The target was a MerR family regulatory protein from an unclassified Caudoviricetes virus, possibly just one domain of it. Its site was a largely helical surface, with adjoining loops, where basic side chains lay beside hydrophobic ones. The binder was a nanobody, numbered here sequentially along its chain rather than by an antibody convention. All structures and outcomes described here were computed, not measured.

Target sequence: MEKNSKTFVGTIEAARLTGLSPNTVRSYLRKKLFPAPEVVIDHGDGHRTFGWAADTVTEWRDARHKKK

Starting nanobody: DVQLVESGGGLVQPGGSLRLSCAASGDTSRIIIMGWYRQAPGKQRELVATITFDGITNYADSVKGRFTISRDNAKNTVYLQMNSLRPEDTAVYYCNADLEDKDGPAKEYWGQGTLVTVSS

Backbone model:
């Protein structure tokens, strides 16, 4: 039913899609080893939630596997 | 816990090359990221290059095309090949490792640093 809305995955789902723990994804992101977030939700209190298109995450996973 | 020992620093002329090494010992099986940072006098420490255990890399824009990070998994050692060195590359270079922790965020460990001086 949501034909015009876009779905983005957060860190926990990104971890699940890649087979990494959420803390590993956070470490990779901090060290610029994970794709930059495509969406940032600013909560207004210094906290931010990051989102990615699912394809961005799975394409990164697939390229990672080819590199070994 | 891991211990990180850097080597390979020194004095080199502009345009020259150096290769830094960082050997990890201790609980090395938990290492998920290793990398190199640098700190010049009066500046904040900055990321130079990082690498995952399976070879994904990232470089600061200022070193892309000149520096290469690599990893020897059998020796738990990472290298930084520094080519076309410039005076602005002068800094203390620190090895860094992130270890996964089952109870929380990855734990970060630092080496003692190795000085690189690029000068005529």
């Amino acid at each position: 039913m949501e034909k015009n809305s876009k779905t983005f995955v957060g860190t926990i789902e990104a971890a699940r899609l890649t087979g990494l723990s959420p803390n590993t994804v956070r470490s990779y992101l901090r060290k610029k080893l994970f794709p930059a977030p495509e969406v940032v939700i600013d909560h207004g209190d210094g906290h931010r939630t990051f989102g990615w298109a699912a394809d961005t995450v799975t394409e990164w996973r697939d390229a990672r596997h080819k590199k070994k | 816990d891991v211990q990180l020992v850097e080597s390979g620093g020194g004095l080199v002329q502009p345009g020259g090359s150096l290769r830094l090494s960082c050997a990890a010992s201790g609980d090395t099986s938990r290492i998920i990221i290793m990398g190199w940072y640098r700190q010049a006098p009066g500046k904040q420490r900055e990321l130079v290059a990082t690498i995952t255990f399976d070879g994904i890399t990232n470089y600061a824009d200022s070193v892309k095309g000149r520096f290469t990070i690599s990893r020897d998994n059998a020796k738990n050692t990472v290298y930084l090949q520094m080519n076309s060195l410039r005076p602005e590359d002068t800094a203390v270079y620190y090895c860094n490792a992130d270890l996964e922790d089952k109870d929380g965020p990855a734990k970060e460990y630092w080496g003692q640093g190795t000085l690189v001086t690029v000068s005529s």

In the starting model, the nanobody's Y37, N96, D98 and E108 made polar contacts with target K31, and D98 also paired with target R30. CDR1 residue I33 lay against target S27, Y28, K31 and L33, while CDR2 reached across to target R64 and K68. Each trial made substitutions in the template, the best design up to that point, and was judged against it.

Trial 1 introduced F53D+T57Q+N58S+G104R, and the modelled interface improved. In CDR2, S58 kept the asparagine's contacts with target K32 and L33 and added a hydrogen bond to the K32 backbone. D53 and Q57 remained peripheral, and R104 in CDR3 preserved the backbone hydrogen bond to target N23. The short hydroxyl side chain at 58 may have helped, but no substitution was tested separately. All four entered the template.

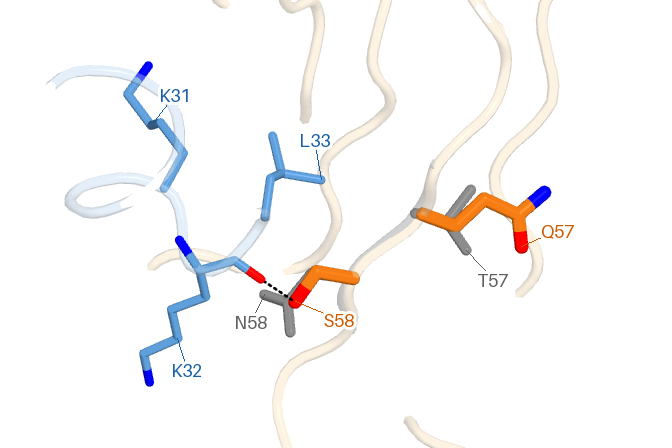
N58S and T57Q beside target K31, K32 and L33, with old side chains in gray, new ones in orange and target residues in blue. Each close-up shows one of several predicted models, with close polar atoms joined by dashes; the text goes by what most predictions agree on, which may be fewer bonds.

In trial 2, T50A was computed to be favorable. This CDR2 threonine had touched target K31 and L33 and hydrogen-bonded to the K31 backbone, whereas alanine touched only L33. The nanobody's S58 switched its hydrogen bond from the backbone of K32 to that of K31, and framework Y37 lost its hydrogen bond to K31. A smaller residue may have let the surfaces settle together better, even at the cost of polar contacts. A50 was carried forward.

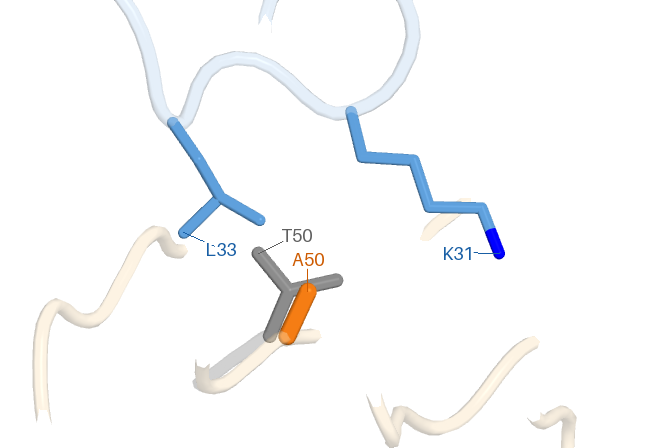
T50A with target K31 and L33.

Trial 3, I33W+A50Y+T52F+Q57W, was strongly disfavored by the calculation. The variant could not be placed reliably on the target, so its contacts were unknown. In the template, I33, A50 and T52 all met target L33, with Q57 at the fringe. Four aromatic rings probably overcrowded that patch.

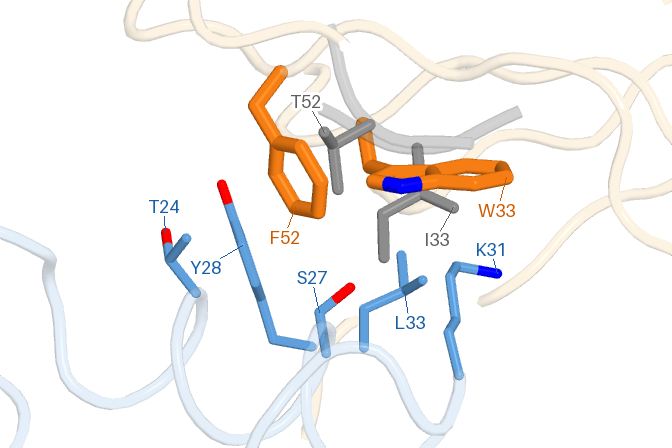
I33W and T52F with target T24, S27, Y28, K31 and L33.

With I56L+E100Y in trial 4, the prediction was essentially unchanged. In CDR2, I56 had rested against target W60 and R64; leucine kept W60 and exchanged R64 for L33. In CDR3, Y100 only grazed target S21 and T24, as the glutamate had. The template was retained.

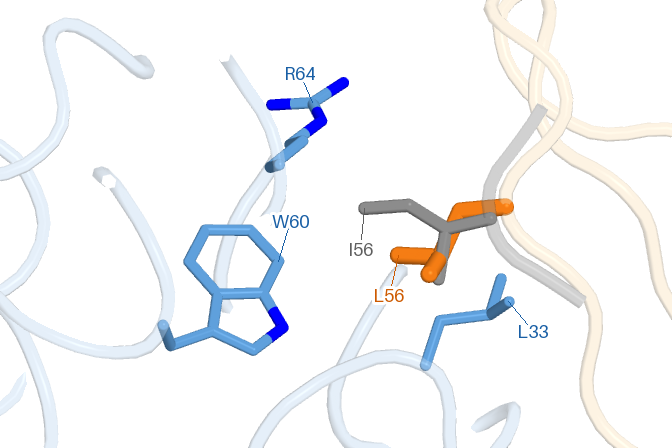
I56L with target L33, W60 and R64.

Trial 5 tested I56S+S58T, and the modelled interface deteriorated sharply. S56 lost contact with target W60 and merely brushed L33 and R64. T58 still lay against target K32 and L33, but bonded to the backbone of K32 instead of K31. Losing hydrophobic cover over W60 was a plausible cause, though the threonine could have contributed.

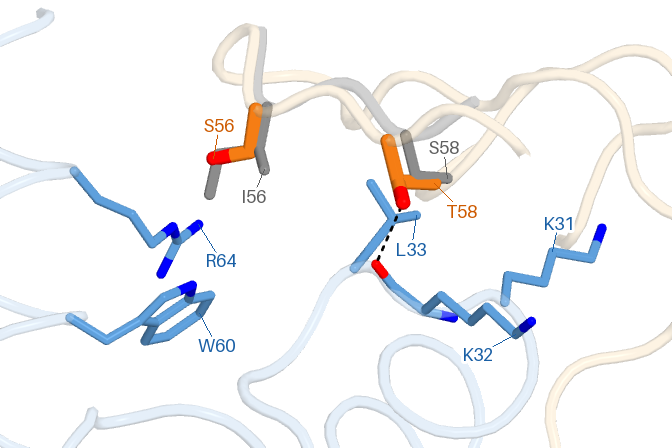
S58T and I56S with target K31, K32, L33, W60 and R64.

Trial 6 made I56L alone, and the predicted effect was neutral. Leucine again contacted target L33 and W60, while the nanobody's A50 lost its contact with L33. Either aliphatic isomer seemed to suit the position, and the template kept isoleucine.

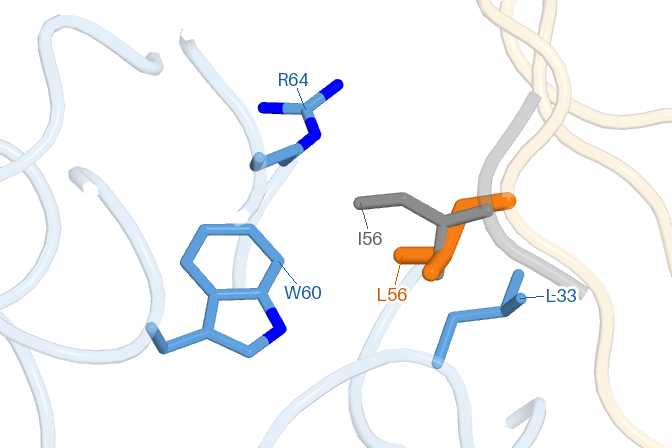
I56L on its own, near target L33, W60 and R64.

Trial 7 combined E100Y+D101L in CDR3 and was favored by the calculation. Y100 still only skimmed target S21 and T24, and L101 gave up the aspartate's faint contact with target N23, so the contacts did not explain the gain. Because E100Y had made no evident difference in trial 4, D101L or the pairing may have mattered. Both joined the template.

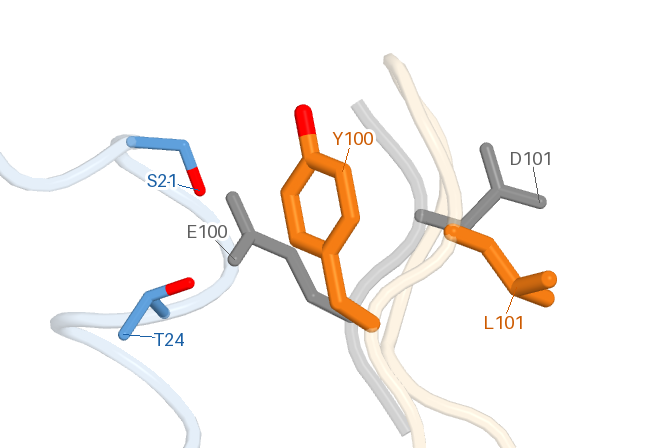
E100Y and D101L with target S21 and T24.

For trial 8, T52F+D98Y, the predicted effect was strongly negative. No dependable binding arrangement emerged. T52 in CDR2 had fitted against target Y28 and L33, and D98 in CDR3 had formed salt bridges with target R30 and K31. Crowding at the first position, loss of charge at the second, or both could have been responsible.

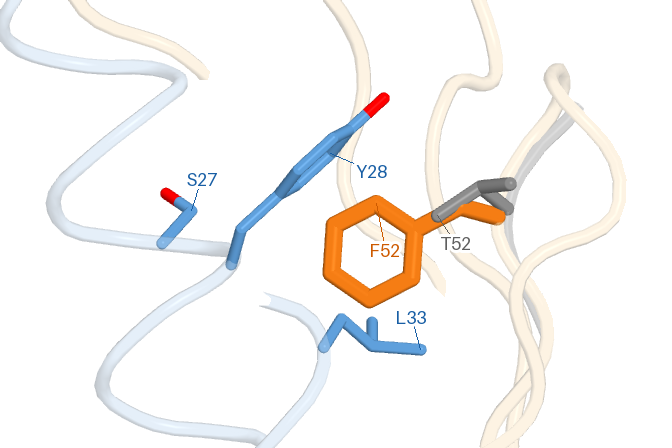
T52F with target S27, Y28 and L33, the variant overlaid on the earlier design's pose.

D54K+Q57Y+S58Y+P105S, in trial 9, was computed to be very unfavorable. D54 in CDR2 had contacted target R64 and K68, forming a salt bridge with R64; lysine made no lasting contact and may have been repelled. Y58 stayed against target K32 and L33 but lacked the serine's hydrogen bond. Y57 remained marginal, S105 lost a light touch on target N23, and the nanobody's I56 gained contact with L33.

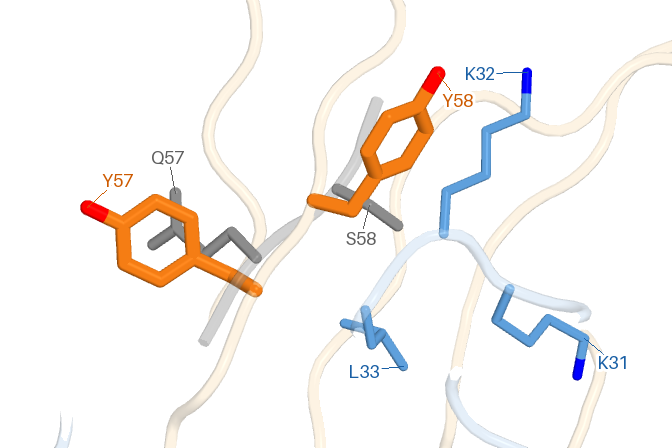
S58Y and Q57Y with target K31, K32 and L33.

In trial 10, Y100G+P105S, the modelled interface deteriorated. Both CDR3 positions lost their glancing contacts, Y100 with target S21 and T24 and P105 with target N23. Such small losses explained little, although introducing glycine and removing proline might have loosened the loop.

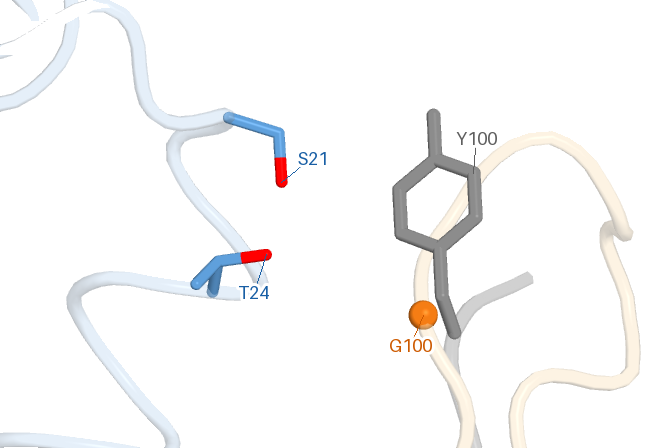
Y100G with target S21 and T24.

Trial 11 paired A50V+I56F, and the predicted effect was negative. V50 still met target L33, and F56 spanned target L33, W60 and R64. Nearby, however, the nanobody's D54 lost its packing against R64, and S58 moved its hydrogen bond from the K31 backbone to that of K32 while losing its packing there. Added bulk may have displaced these neighbours, which would fit the earlier preference for alanine over threonine at 50.

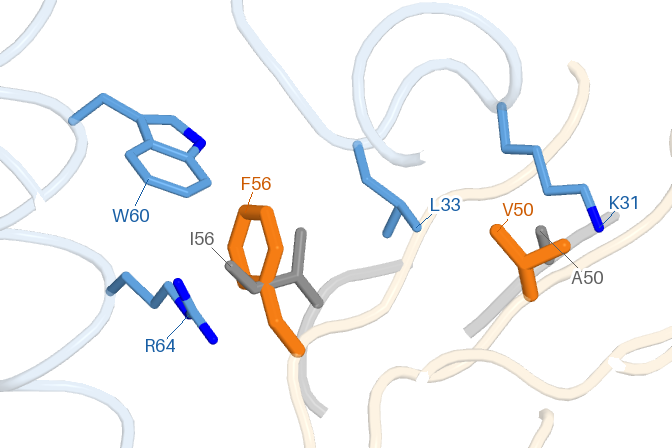
I56F and A50V with target K31, L33, W60 and R64.

The calculation heavily disfavored trial 12, I32L+Y100R+R104P+P105K. In CDR1, L32 kept the contact with target T24 and added Y28. P104 retained the backbone hydrogen bond to target N23, while R100 and K105 had no stable contact. The contacts did not account for so large a decline; moving a proline could have reshaped CDR3.

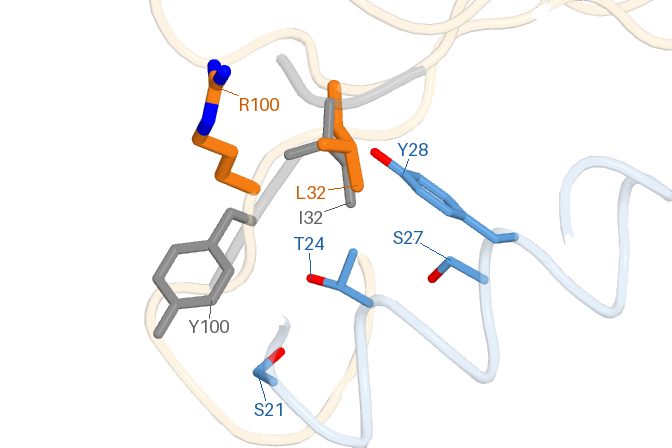
I32L and Y100R with target S21, T24, S27 and Y28.

Trial 13, I32V+D103Y+R104E+E108D, was computed to be highly unfavorable. V32 lost target T24 and only brushed Y28, and D108 in CDR3 lost the salt bridge to target K31. Both shorter side chains apparently fell out of reach of their partners. Y103 lost a faint contact with target N23, while E104 kept its backbone bond there. A new salt bridge between the nanobody's D54 and target K68 did not compensate.

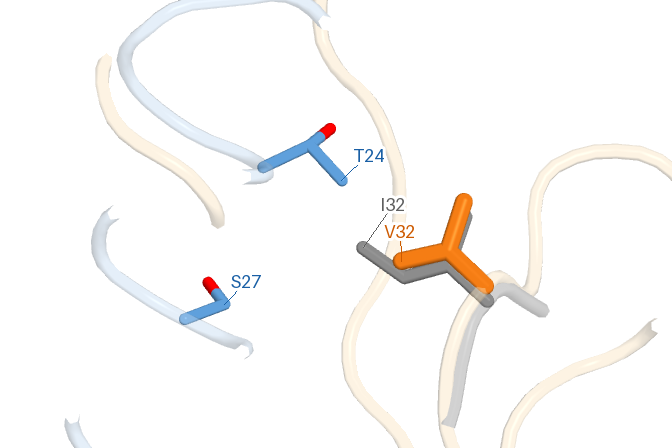
I32V with target T24 and S27.

Trial 14 brought T52F+S58W+D98Y+Y100V, with a strongly negative predicted effect. As in trial 8, which shared T52F and D98Y, the complex was too uncertain to interpret. Tryptophan also removed the hydroxyl that S58 had offered to the target K31 backbone, but its role and that of the peripheral Y100V could not be separated.

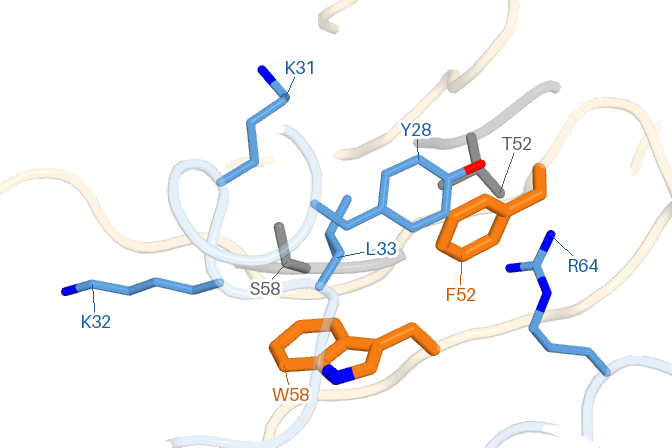
T52F and S58W with target Y28, K31, K32, L33 and R64.

Under I33V+D54Q+S58E+Y100R in trial 15, the modelled interface deteriorated severely. The nanobody had no well-defined position on the target. The substitutions had shortened the side chain facing target Y28 and L33, neutralized the partner of target R64, replaced the serine bonded to the K31 backbone and added charge at the edge. Any of these might have contributed.

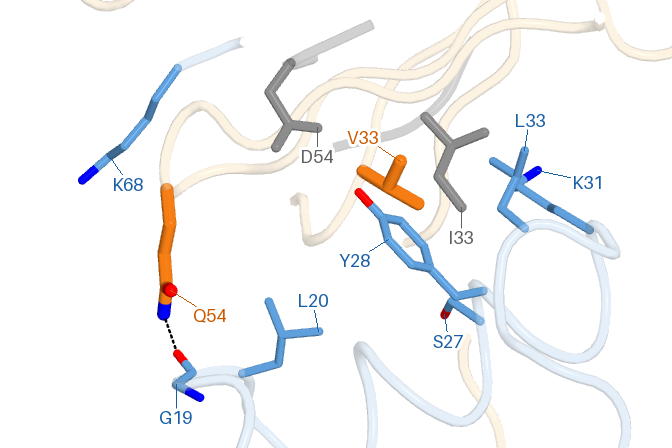
I33V and D54Q with target S27, Y28, K31, L33 and K68.

Trial 16, I56E+Q57D+S58Y+N96Q, was strongly disfavored by the calculation. Again, no trustworthy placement was found. The variant put a charge where isoleucine had covered target W60, added another at the marginal position 57, enlarged S58, and lengthened the CDR3 asparagine that had hydrogen-bonded to target K31. Simply adding acids near a basic surface did not appear to be enough.

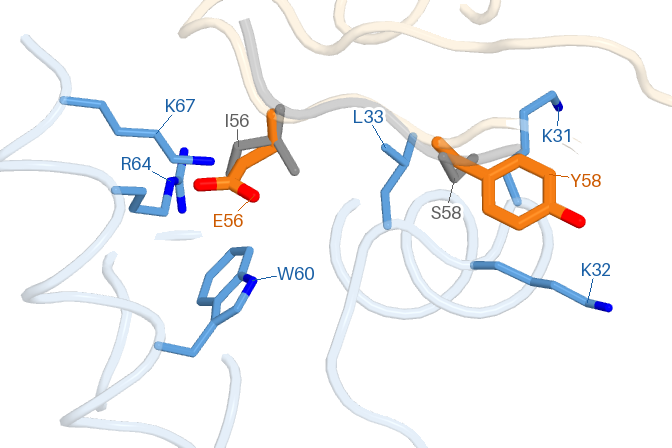
S58Y and I56E with target K31, K32, L33, W60 and R64.

The best design was the template from trial 7, carrying T50A+F53D+T57Q+N58S+E100Y+D101L+G104R. It was computed to be far more favorable than the start, and its interface was predicted with confidence.

Final nanobody: DVQLVESGGGLVQPGGSLRLSCAASGDTSRIIIMGWYRQAPGKQRELVAAITDDGIQSYADSVKGRFTISRDNAKNTVYLQMNSLRPEDTAVYYCNADLYLKDRPAKEYWGQGTLVTVSS

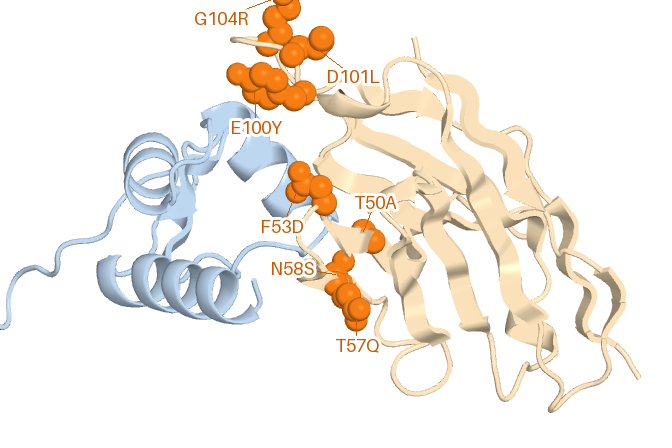
The whole final complex, with the target in pale blue, the nanobody in pale orange and side chains that differ from the start as orange spheres.

Overall, the predictions favored a binder that surrounded target K31, with D98 and E108 supplying negative charge, N96 a hydrogen bond, and framework Y37 and L47 packing. D98 also paired with target R30, and another acid, D54, with target R64. Around target Y28 and L33, they favored compact side chains: I33, T52, alanine at 50, and serine at 58 bonding to the target backbone. Position 56 suited isoleucine or leucine against target W60, and I32 covered target T24. The bond from position 104 to target N23 used the backbone and survived every side chain tried, while Y100 and L101 were favored together for unclear reasons.

The changes to avoid, mostly inferred from combined substitutions, were bulky aromatics crowding target L33, a polar residue at 56, shortening I32 or E108, and removing or reversing the acidic charges facing target R30, K31 and R64.